The binder covers a mostly helical surface of a STAS/SEC14 domain-containing protein from Plesiocystis pacifica. Helices present hydrophobic side chains among acidic ones, with a short loop and part of a strand at the edge of the site.

The target sequence: MKHSMQWHDDLLVVAVEGLVKPEEARSLGLQMIEMLSDVRPRLVLLDYTRMTVALSLETRRATREVAEGLTWDRAAIYGITNINRMVLRVLVTLLGMANNTQFFATEAEARAWLQAHHA

The starting binder, a nanobody (VHH): DVQLQASGGGSVQAGGSLRLSCVASQNVSSFLLLGWYRQVPGSQRERVALIYRDLILYAGSVEGRFTISRDNAKNSIYLQMNNLKPEDSAVYYCRAQRKTSYWGQGTQVTVSS

Folding the sequences together gives this model.
């Protein structure tokens, strides 16, 4: 899988590359649930700068399948096109996470926002 | 408080089979995520298999050889391990998760060539 998920200090960093298949969305979602379960605060940085293909309907459905278990205190998403941002904004709203999820143009802005709640 | 009791480990020749069991003190249906992990000394604990509702995820190294399952009536989680290899030797831990994770005490699996 071209996508990555790693801890960088207290921050779970997820990077998406190219196309996200439905099975990849399920796997990433399950891994996020697993890795965030015992952590406070739950801080996530999502790097979409290398995503080259719009999220398919099937991938959106796959994301919803794992969504009930997926929670965070703050998630920052950056490097995403306007069309994909609209799709993800609808998804996070349906998941009840719109207030703690924010979209940014750059990594620096995303990290600054996450760090503003660190102390 | 949730307690998990793991069992079924042992020594087996390469190509053999073992079935691990993990009995929970509460209904396994009450947990969001159930799983098996393994650890060799000096390494991080690695994911082997997970159940989340109808979704099952296996580590690539065990796919096709291991099967995770649950029995809600017996409050148990199982790992059927077939075609065992020496690199499968480890302490195996079960995990049950709601808001926090609960871990079994581990059961040793030793596969000799």
């Amino acid at each position: 899988m071209k996508h990555s998920m790693q801890w960088h200090d207290d921050l779970l960093v997820v990077a998406v590359e190219g196309l996200v298949k439905p099975e990849e969305a399920r796997s990433l979602g399950l891994q996020m649930i697993e890795m965030l379960s015992d952590v406070r605060p739950r801080l996530v940085l999502l790097d979409y700068t290398r995503m080259t293909v719009a999220l398919s309907l099937e991938t959106r459905r796959a994301t919803r399948e794992v969504a009930e278990g997926l929670t965070w205190d703050r998630a920052a998403i950056y490097g995403i096109t306007n069309i994909n941002r609209m799709v993800l904004r609808v998804l996070v709203t349906l998941l009840g996470m719109a207030n703690n999820t924010q979209f940014f143009a750059t990594e620096a802005e995303a990290r600054a926002w996450l760090q503003a709640h660190h102390a | 408080d949730v307690q998990l009791q793991a069992s079924g480990g042992g020594s087996v020749q390469a190509g053999g089979s073992l079935r691990l069991s993990c009995v929970a003190s509460q209904n396994v249906s009450s947990f969001l995520l159930l799983g098996w992990y393994r650890q060799v000394p000096g390494s991080q604990r690695e994911r082997v298999a997970l159940i989340y509702r109808d979704l099952i995820l296996y580590a690539g190294s065990v796919e096709g050889r291991f099967t995770i399952s649950r029995d809600n009536a017996k409050n148990s989680i199982y790992l059927q391990m077939n075609n065992l290899k020496p690199e499968d030797s480890a302490v195996y831990y079960c995990r049950a998760q709601r808001k926090t994770s609960y871990w079994g005490q581990g059961t040793q699996v030793t596969v000799s060539s």

Numbering runs sequentially along each chain, not by an antibody scheme. Nothing here is measured in a lab: the structures are predicted, and each outcome is judged by a computed score.

In the starting model, binder L33, Y37, R47 and L50 surround target E34. In CDR2, binder Y52 lies against target L30, I33 and V66, while CDR3 reaches target S37 and D38. Each variant is built on and compared with the parent sequence, meaning the best design so far.

What happens when S101→K puts a long, positive side chain into CDR3?

Result: The variant is inferior by the score and is dropped. Binder S101 hydrogen-bonds to target S37 and D38, also using its backbone to reach D38. Lysine might seem a natural partner for that aspartate, but the complex can no longer be modelled reliably. Perhaps the spot is too tight for it.

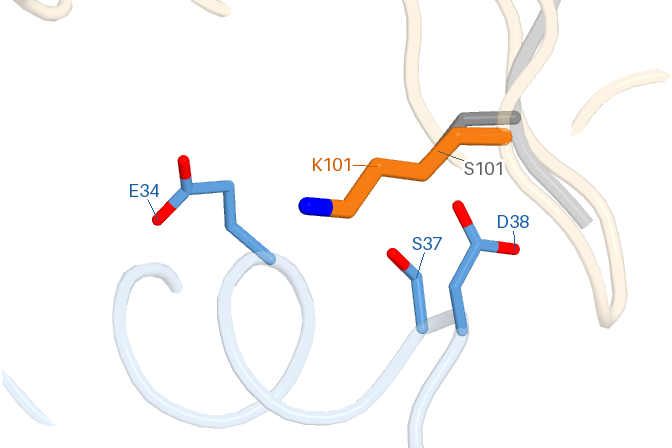
S101→K near target E34, S37 and D38, with the old side chain gray, the new one orange and target residues blue. Each close-up shows one of several predicted models, with close polar atoms joined by dashes; the text counts only contacts that most of the models share.

What does R95→F, also in CDR3, do?

Result: It is far inferior by the score. Binder R95 forms salt bridges with target E34 and D38 and hydrogen-bonds to S37 and the E34 backbone. Phenylalanine can do none of this, which may be why the prediction finds no convincing placement for the binder.

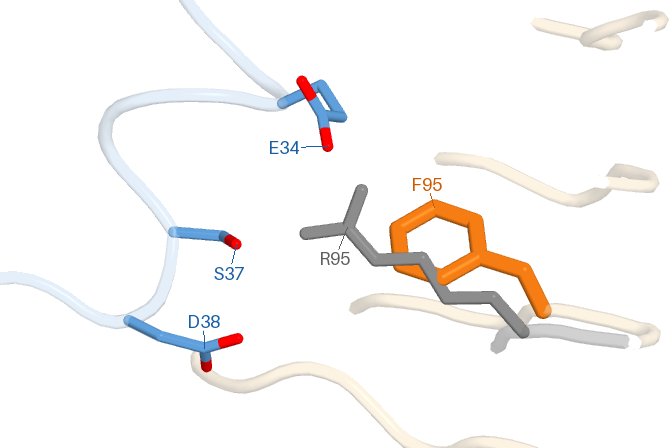
R95→F beside target E34, S37 and D38.

How does the design respond when K99→S removes a charge from CDR3?

Result: The score is essentially unchanged, so lysine stays. Binder K99 only grazes target S37 and R42, and serine just brushes S37, so little contact is at stake.

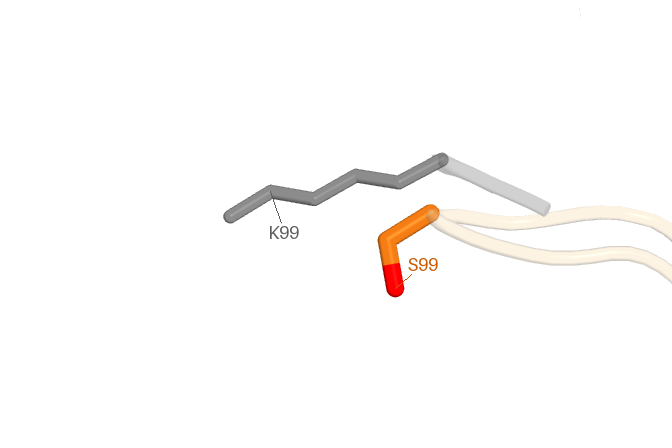
K99→S, with no target residue near enough to draw.

Does moving a branch point matter, as L33→I does in CDR1?

Result: The variant is level with the parent sequence and is not kept. Binder L33 rests on target E34. Isoleucine does too and also reaches target I33, without evident benefit.

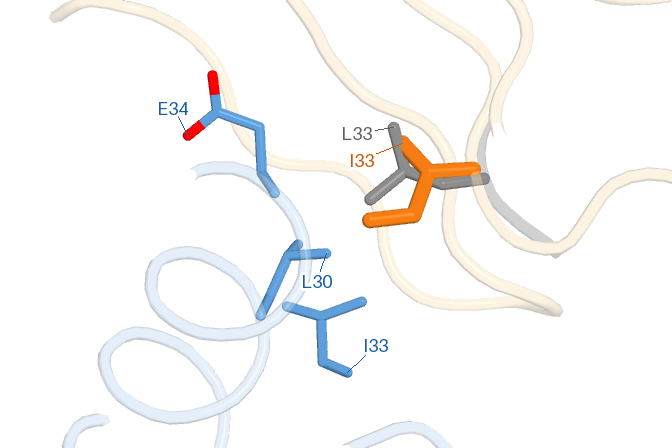
Binder L33→I with target L30, I33 and E34.

What if K99→D reverses a charge in CDR3?

Result: This variant is superior by the score and becomes the parent sequence. Aspartate lightly touches target S37 and R42, as lysine does, and now R40 as well. Elsewhere, binder L55 gains contact with target E65. Attraction to the arginines is plausible, but such faint contacts do not settle the cause.

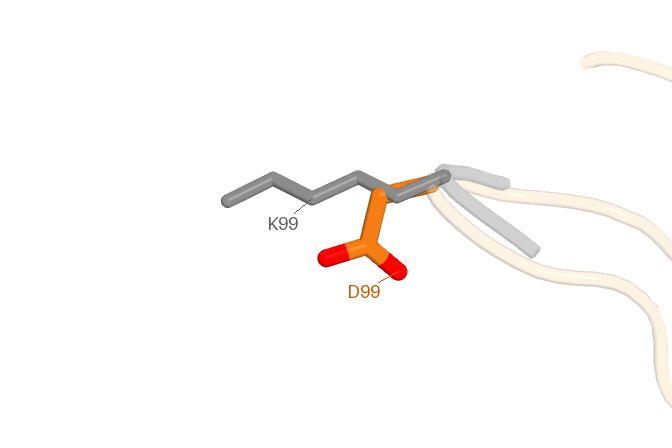
K99→D, with no target residue close enough to show.

How does Y52→H fare in CDR2?

Result: It scores about the same, and tyrosine stays. Binder Y52 lies against target L30, I33, V66 and G69 and hydrogen-bonds to the backbone of E65 and G69. Histidine retains only the L30 and I33 packing, while binder L55 shifts from target E65 to V66. A smaller ring on this hydrophobic patch appears sufficient.

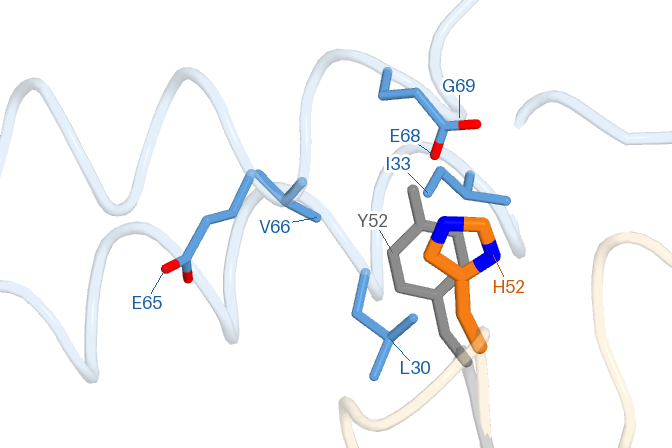
Y52→H among target L30, I33, E65, V66 and G69.

What comes of combining D99→P + S101→A in CDR3?

Result: By the score the pair is superior, and both mutations carry forward. Proline settles against target R42, which aspartate only skims. Alanine gives up serine's side-chain hydrogen bond to target D38 but keeps the backbone one. Binder Q97 gains a hydrogen bond to the target I33 backbone, while binder R95 loses its salt bridges. Neither mutation can be credited alone.

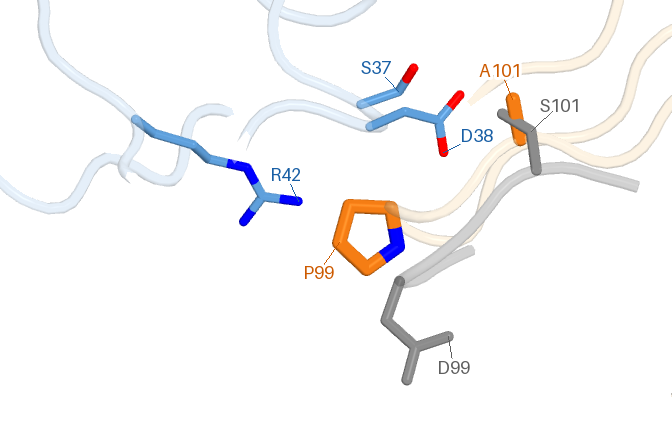
D99→P + S101→A with target S37, D38 and R42.

And D54→G + R95→N, spanning CDR2 and CDR3?

Result: The combination is far inferior by the score. Binder position 54 has no stable target contact before or after. R95 hydrogen-bonds to target S37 and the E34 backbone, whereas the shorter asparagine holds on to nothing. Binder Q97 also trades its target I33 backbone bond and S37 packing for a hydrogen bond to S37. Losing arginine is the likelier cause, though glycine could also loosen CDR2.

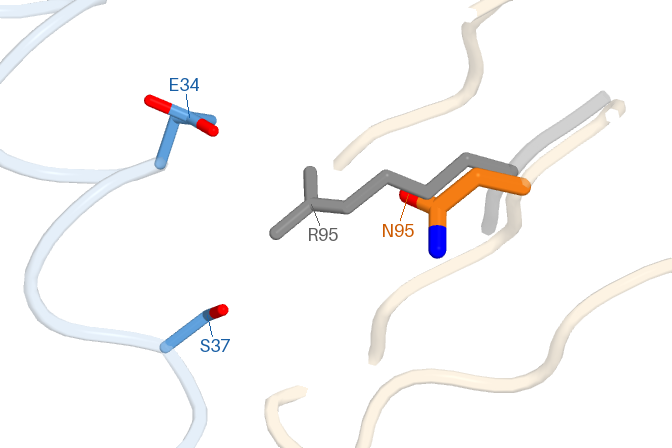
R95→N near target E34 and S37.

What happens when Y52→F removes the tyrosine hydroxyl?

Result: The score hardly moves, and the parent sequence stands. Phenylalanine still covers target L30, I33 and G69, but loses V66 and the backbone hydrogen bonds, while binder L33 picks up target I33. As with histidine, those hydrogen bonds look dispensable.

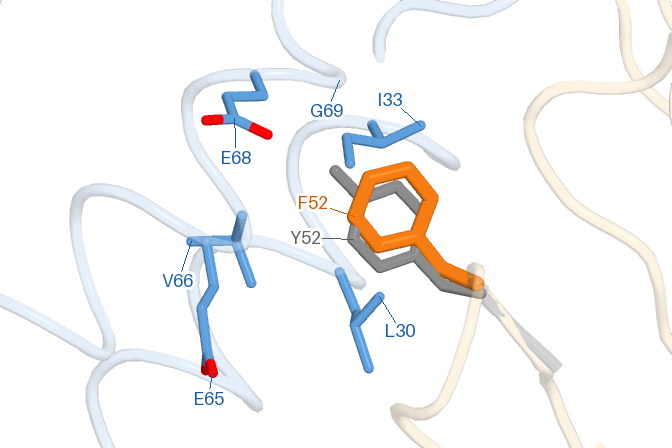
Y52→F among target L30, I33, E65, V66 and G69.

What does L55→I, an exchange of isomers in CDR2, bring?

Result: It is superior by the score and joins the parent sequence. Leucine leans on target R26 and E65; isoleucine keeps both and adds L30. Branching closer to the backbone probably fits this edge of the hydrophobic patch more snugly.

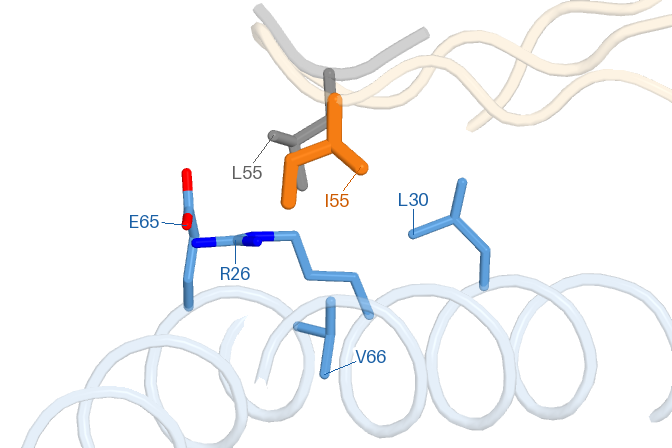
L55→I with target R26, L30, E65 and V66.

How does R53→K, one positive residue for another in CDR2, compare?

Result: The two are about even, and arginine is retained. Binder R53 both packs against target E68 and forms a salt bridge with it. Lysine preserves just the salt bridge, suggesting that charge pairing is the useful part.

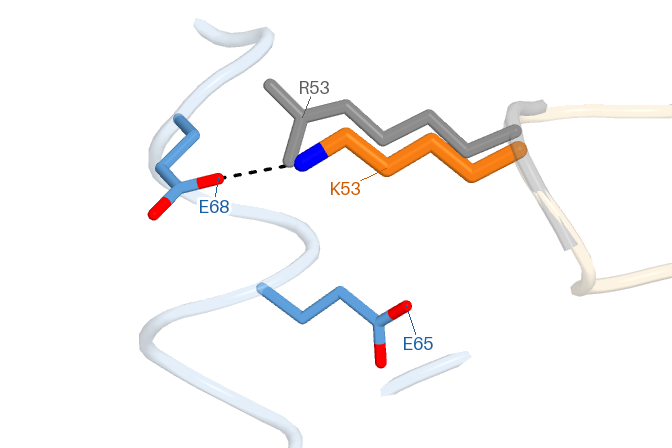
R53→K beside target E65 and E68.

What about R95→Y, which brings a ring with a hydroxyl?

Result: Tyrosine proves inferior by the score. In this parent sequence, binder R95 hydrogen-bonds to target S37; tyrosine lies against target E34 instead. A rigid ring seems a poor substitute for a flexible, positive donor beside acidic residues.

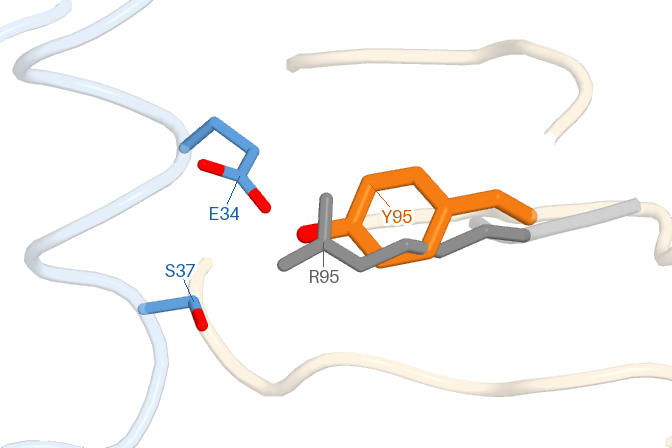
R95→Y near target E34 and S37.

What follows when T100→S trims a methyl group from CDR3?

Result: There is no real change, so threonine remains. Binder T100 makes only glancing contact with target S37 and D38. Serine forms a hydrogen bond to D38, but it may merely replace one that water would supply.

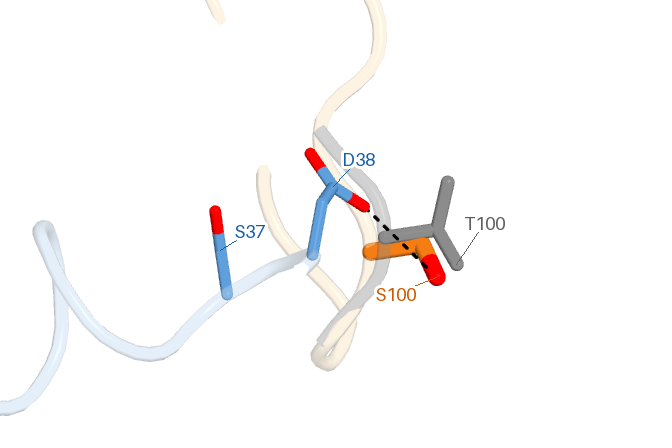
T100→S beside target S37 and D38.

Where does Y52→L leave the design?

Result: Far inferior by the score. Leucine touches target I33 and V66 but loses L30, G69 and the backbone hydrogen bonds. The neighbors shift too: binder L32, L33 and R47 lose packing against target I33, E34 and Q31 respectively, while binder R47 and R95 settle onto target E34 and binder R53 bonds to the target E68 backbone. Since histidine and phenylalanine are tolerated, the position probably needs a flat aromatic ring.

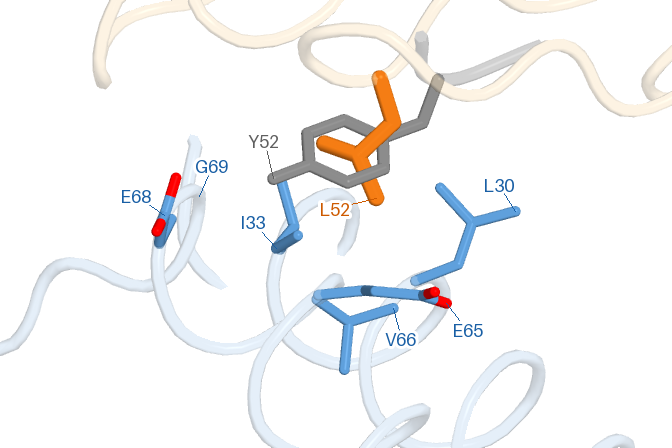
Y52→L among target L30, I33, E65, V66 and G69.

What if P99→R returns a positive charge to this CDR3 position?

Result: It roughly ties with the parent sequence, and proline stays. Here proline only brushes target S37, D38 and R42. Arginine makes a backbone hydrogen bond with target R42 but sits near the like charge of R40. These effects may cancel, and the tie argues against a simple rule that position 99 must be negative.

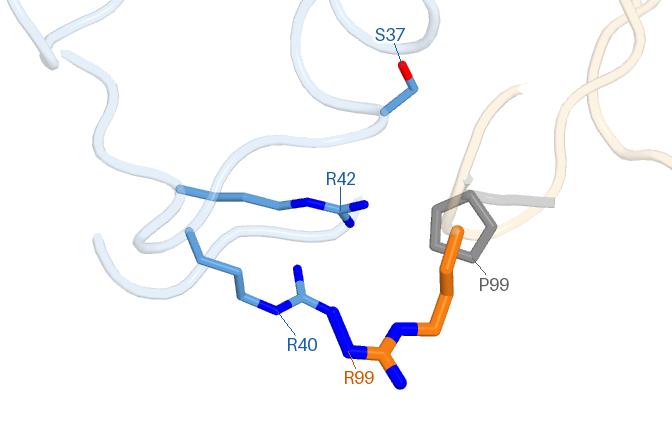
P99→R with target S37, R40 and R42.

How do L33→R + R95→K, in CDR1 and CDR3, work out together?

Result: This variant is far inferior by the score. In the parent sequence, binder L33 rests on target I33 and E34, and binder R95 bonds to target S37. The variant yields no trustworthy arrangement, so its contacts are unknown. Arginine may crowd a packed site, or lysine may fail to stand in for R95; the two cannot be separated.

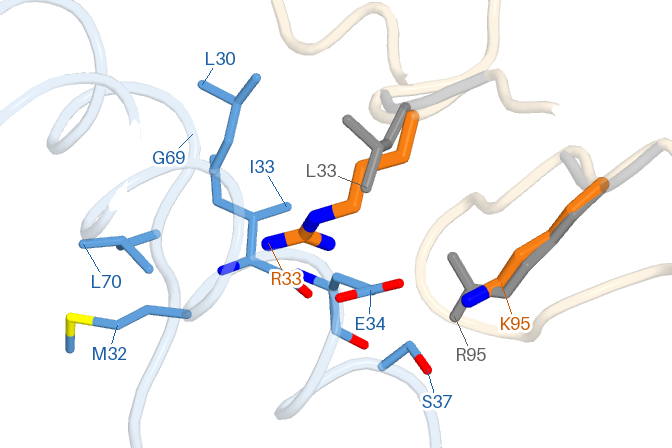
L33→R + R95→K laid onto the parent sequence's pose, near target L30, I33, E34, S37 and G69.

What is the effect of R53→K + T100→N?

Result: The score stays about where it is, and neither mutation is adopted. Lysine again keeps the salt bridge to target E68 without arginine's packing. Asparagine sits against target D38, which threonine only grazes, and binder A101 gains a backbone hydrogen bond to target S37. The added contacts bring no apparent advantage.

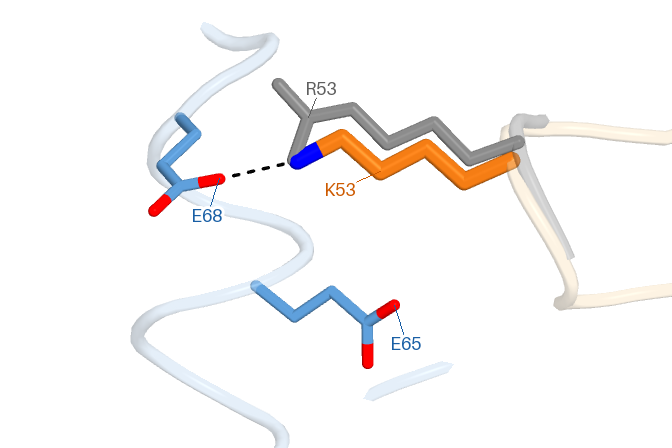
R53→K with target E65 and E68.

What happens when L32→F + R53→Y add rings to CDR1 and CDR2?

Result: By the score, the pair is far inferior. Phenylalanine contacts target I33 and G69, as leucine does, but tyrosine scarcely reaches target E68 and the salt bridge is gone. Binder R47 and I55 lose packing against target Q31 and E65 respectively, and binder A101 loses its backbone bond to target D38. The missing charge is a reasonable suspect, although extra bulk at position 32 may contribute.

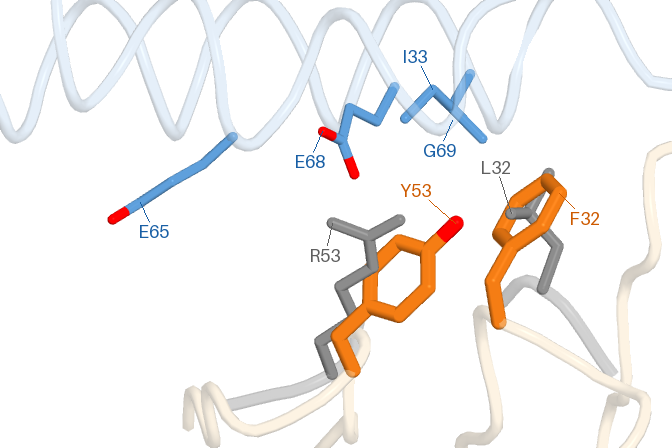
L32→F + R53→Y with target I33, E65, E68 and G69.

The best design overall differs from the start by L55→I + K99→P + S101→A. It is far superior to the start by the score, and its interface is predicted with moderate confidence.

Its sequence: DVQLQASGGGSVQAGGSLRLSCVASQNVSSFLLLGWYRQVPGSQRERVALIYRDIILYAGSVEGRFTISRDNAKNSIYLQMNNLKPEDSAVYYCRAQRPTAYWGQGTQVTVSS

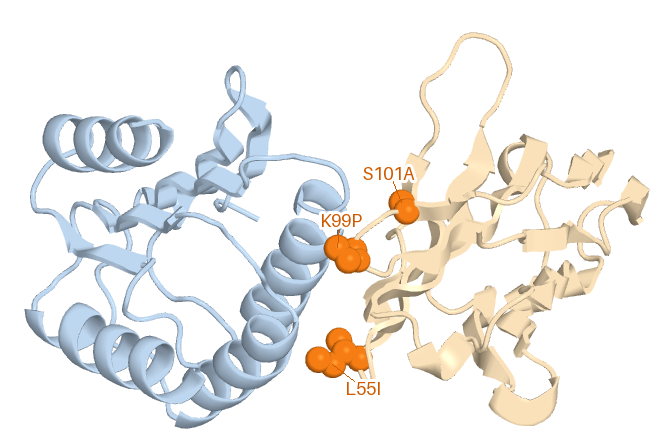
The whole final complex, with the target pale blue, the binder pale orange and the side chains of L55→I + K99→P + S101→A as orange spheres.

What, then, does this target want from a binder? Over its hydrophobic patch at L30, I33 and V66, the predictions favor an aromatic ring at binder position 52, with isoleucine at 55 alongside. Near target E34, S37 and D38 they favor arginine at binder 95, since every variant replacing it is inferior. Opposite target E68, either arginine or lysine serves at binder 53. Binder 33 accepts leucine or isoleucine, while binder Y37, R47 and L50 complete the modelled setting of target E34 but are untested.

Further along CDR3, the predictions favor proline at 99 together with alanine at 101, though 99 and 100 tolerate several side chains. They disfavor leucine at 52, aromatic residues at 95 and lysine at 101. Arginine at 33, phenylalanine at 32 and tyrosine at 53 also deserve caution, although the evidence against them comes only from paired mutations.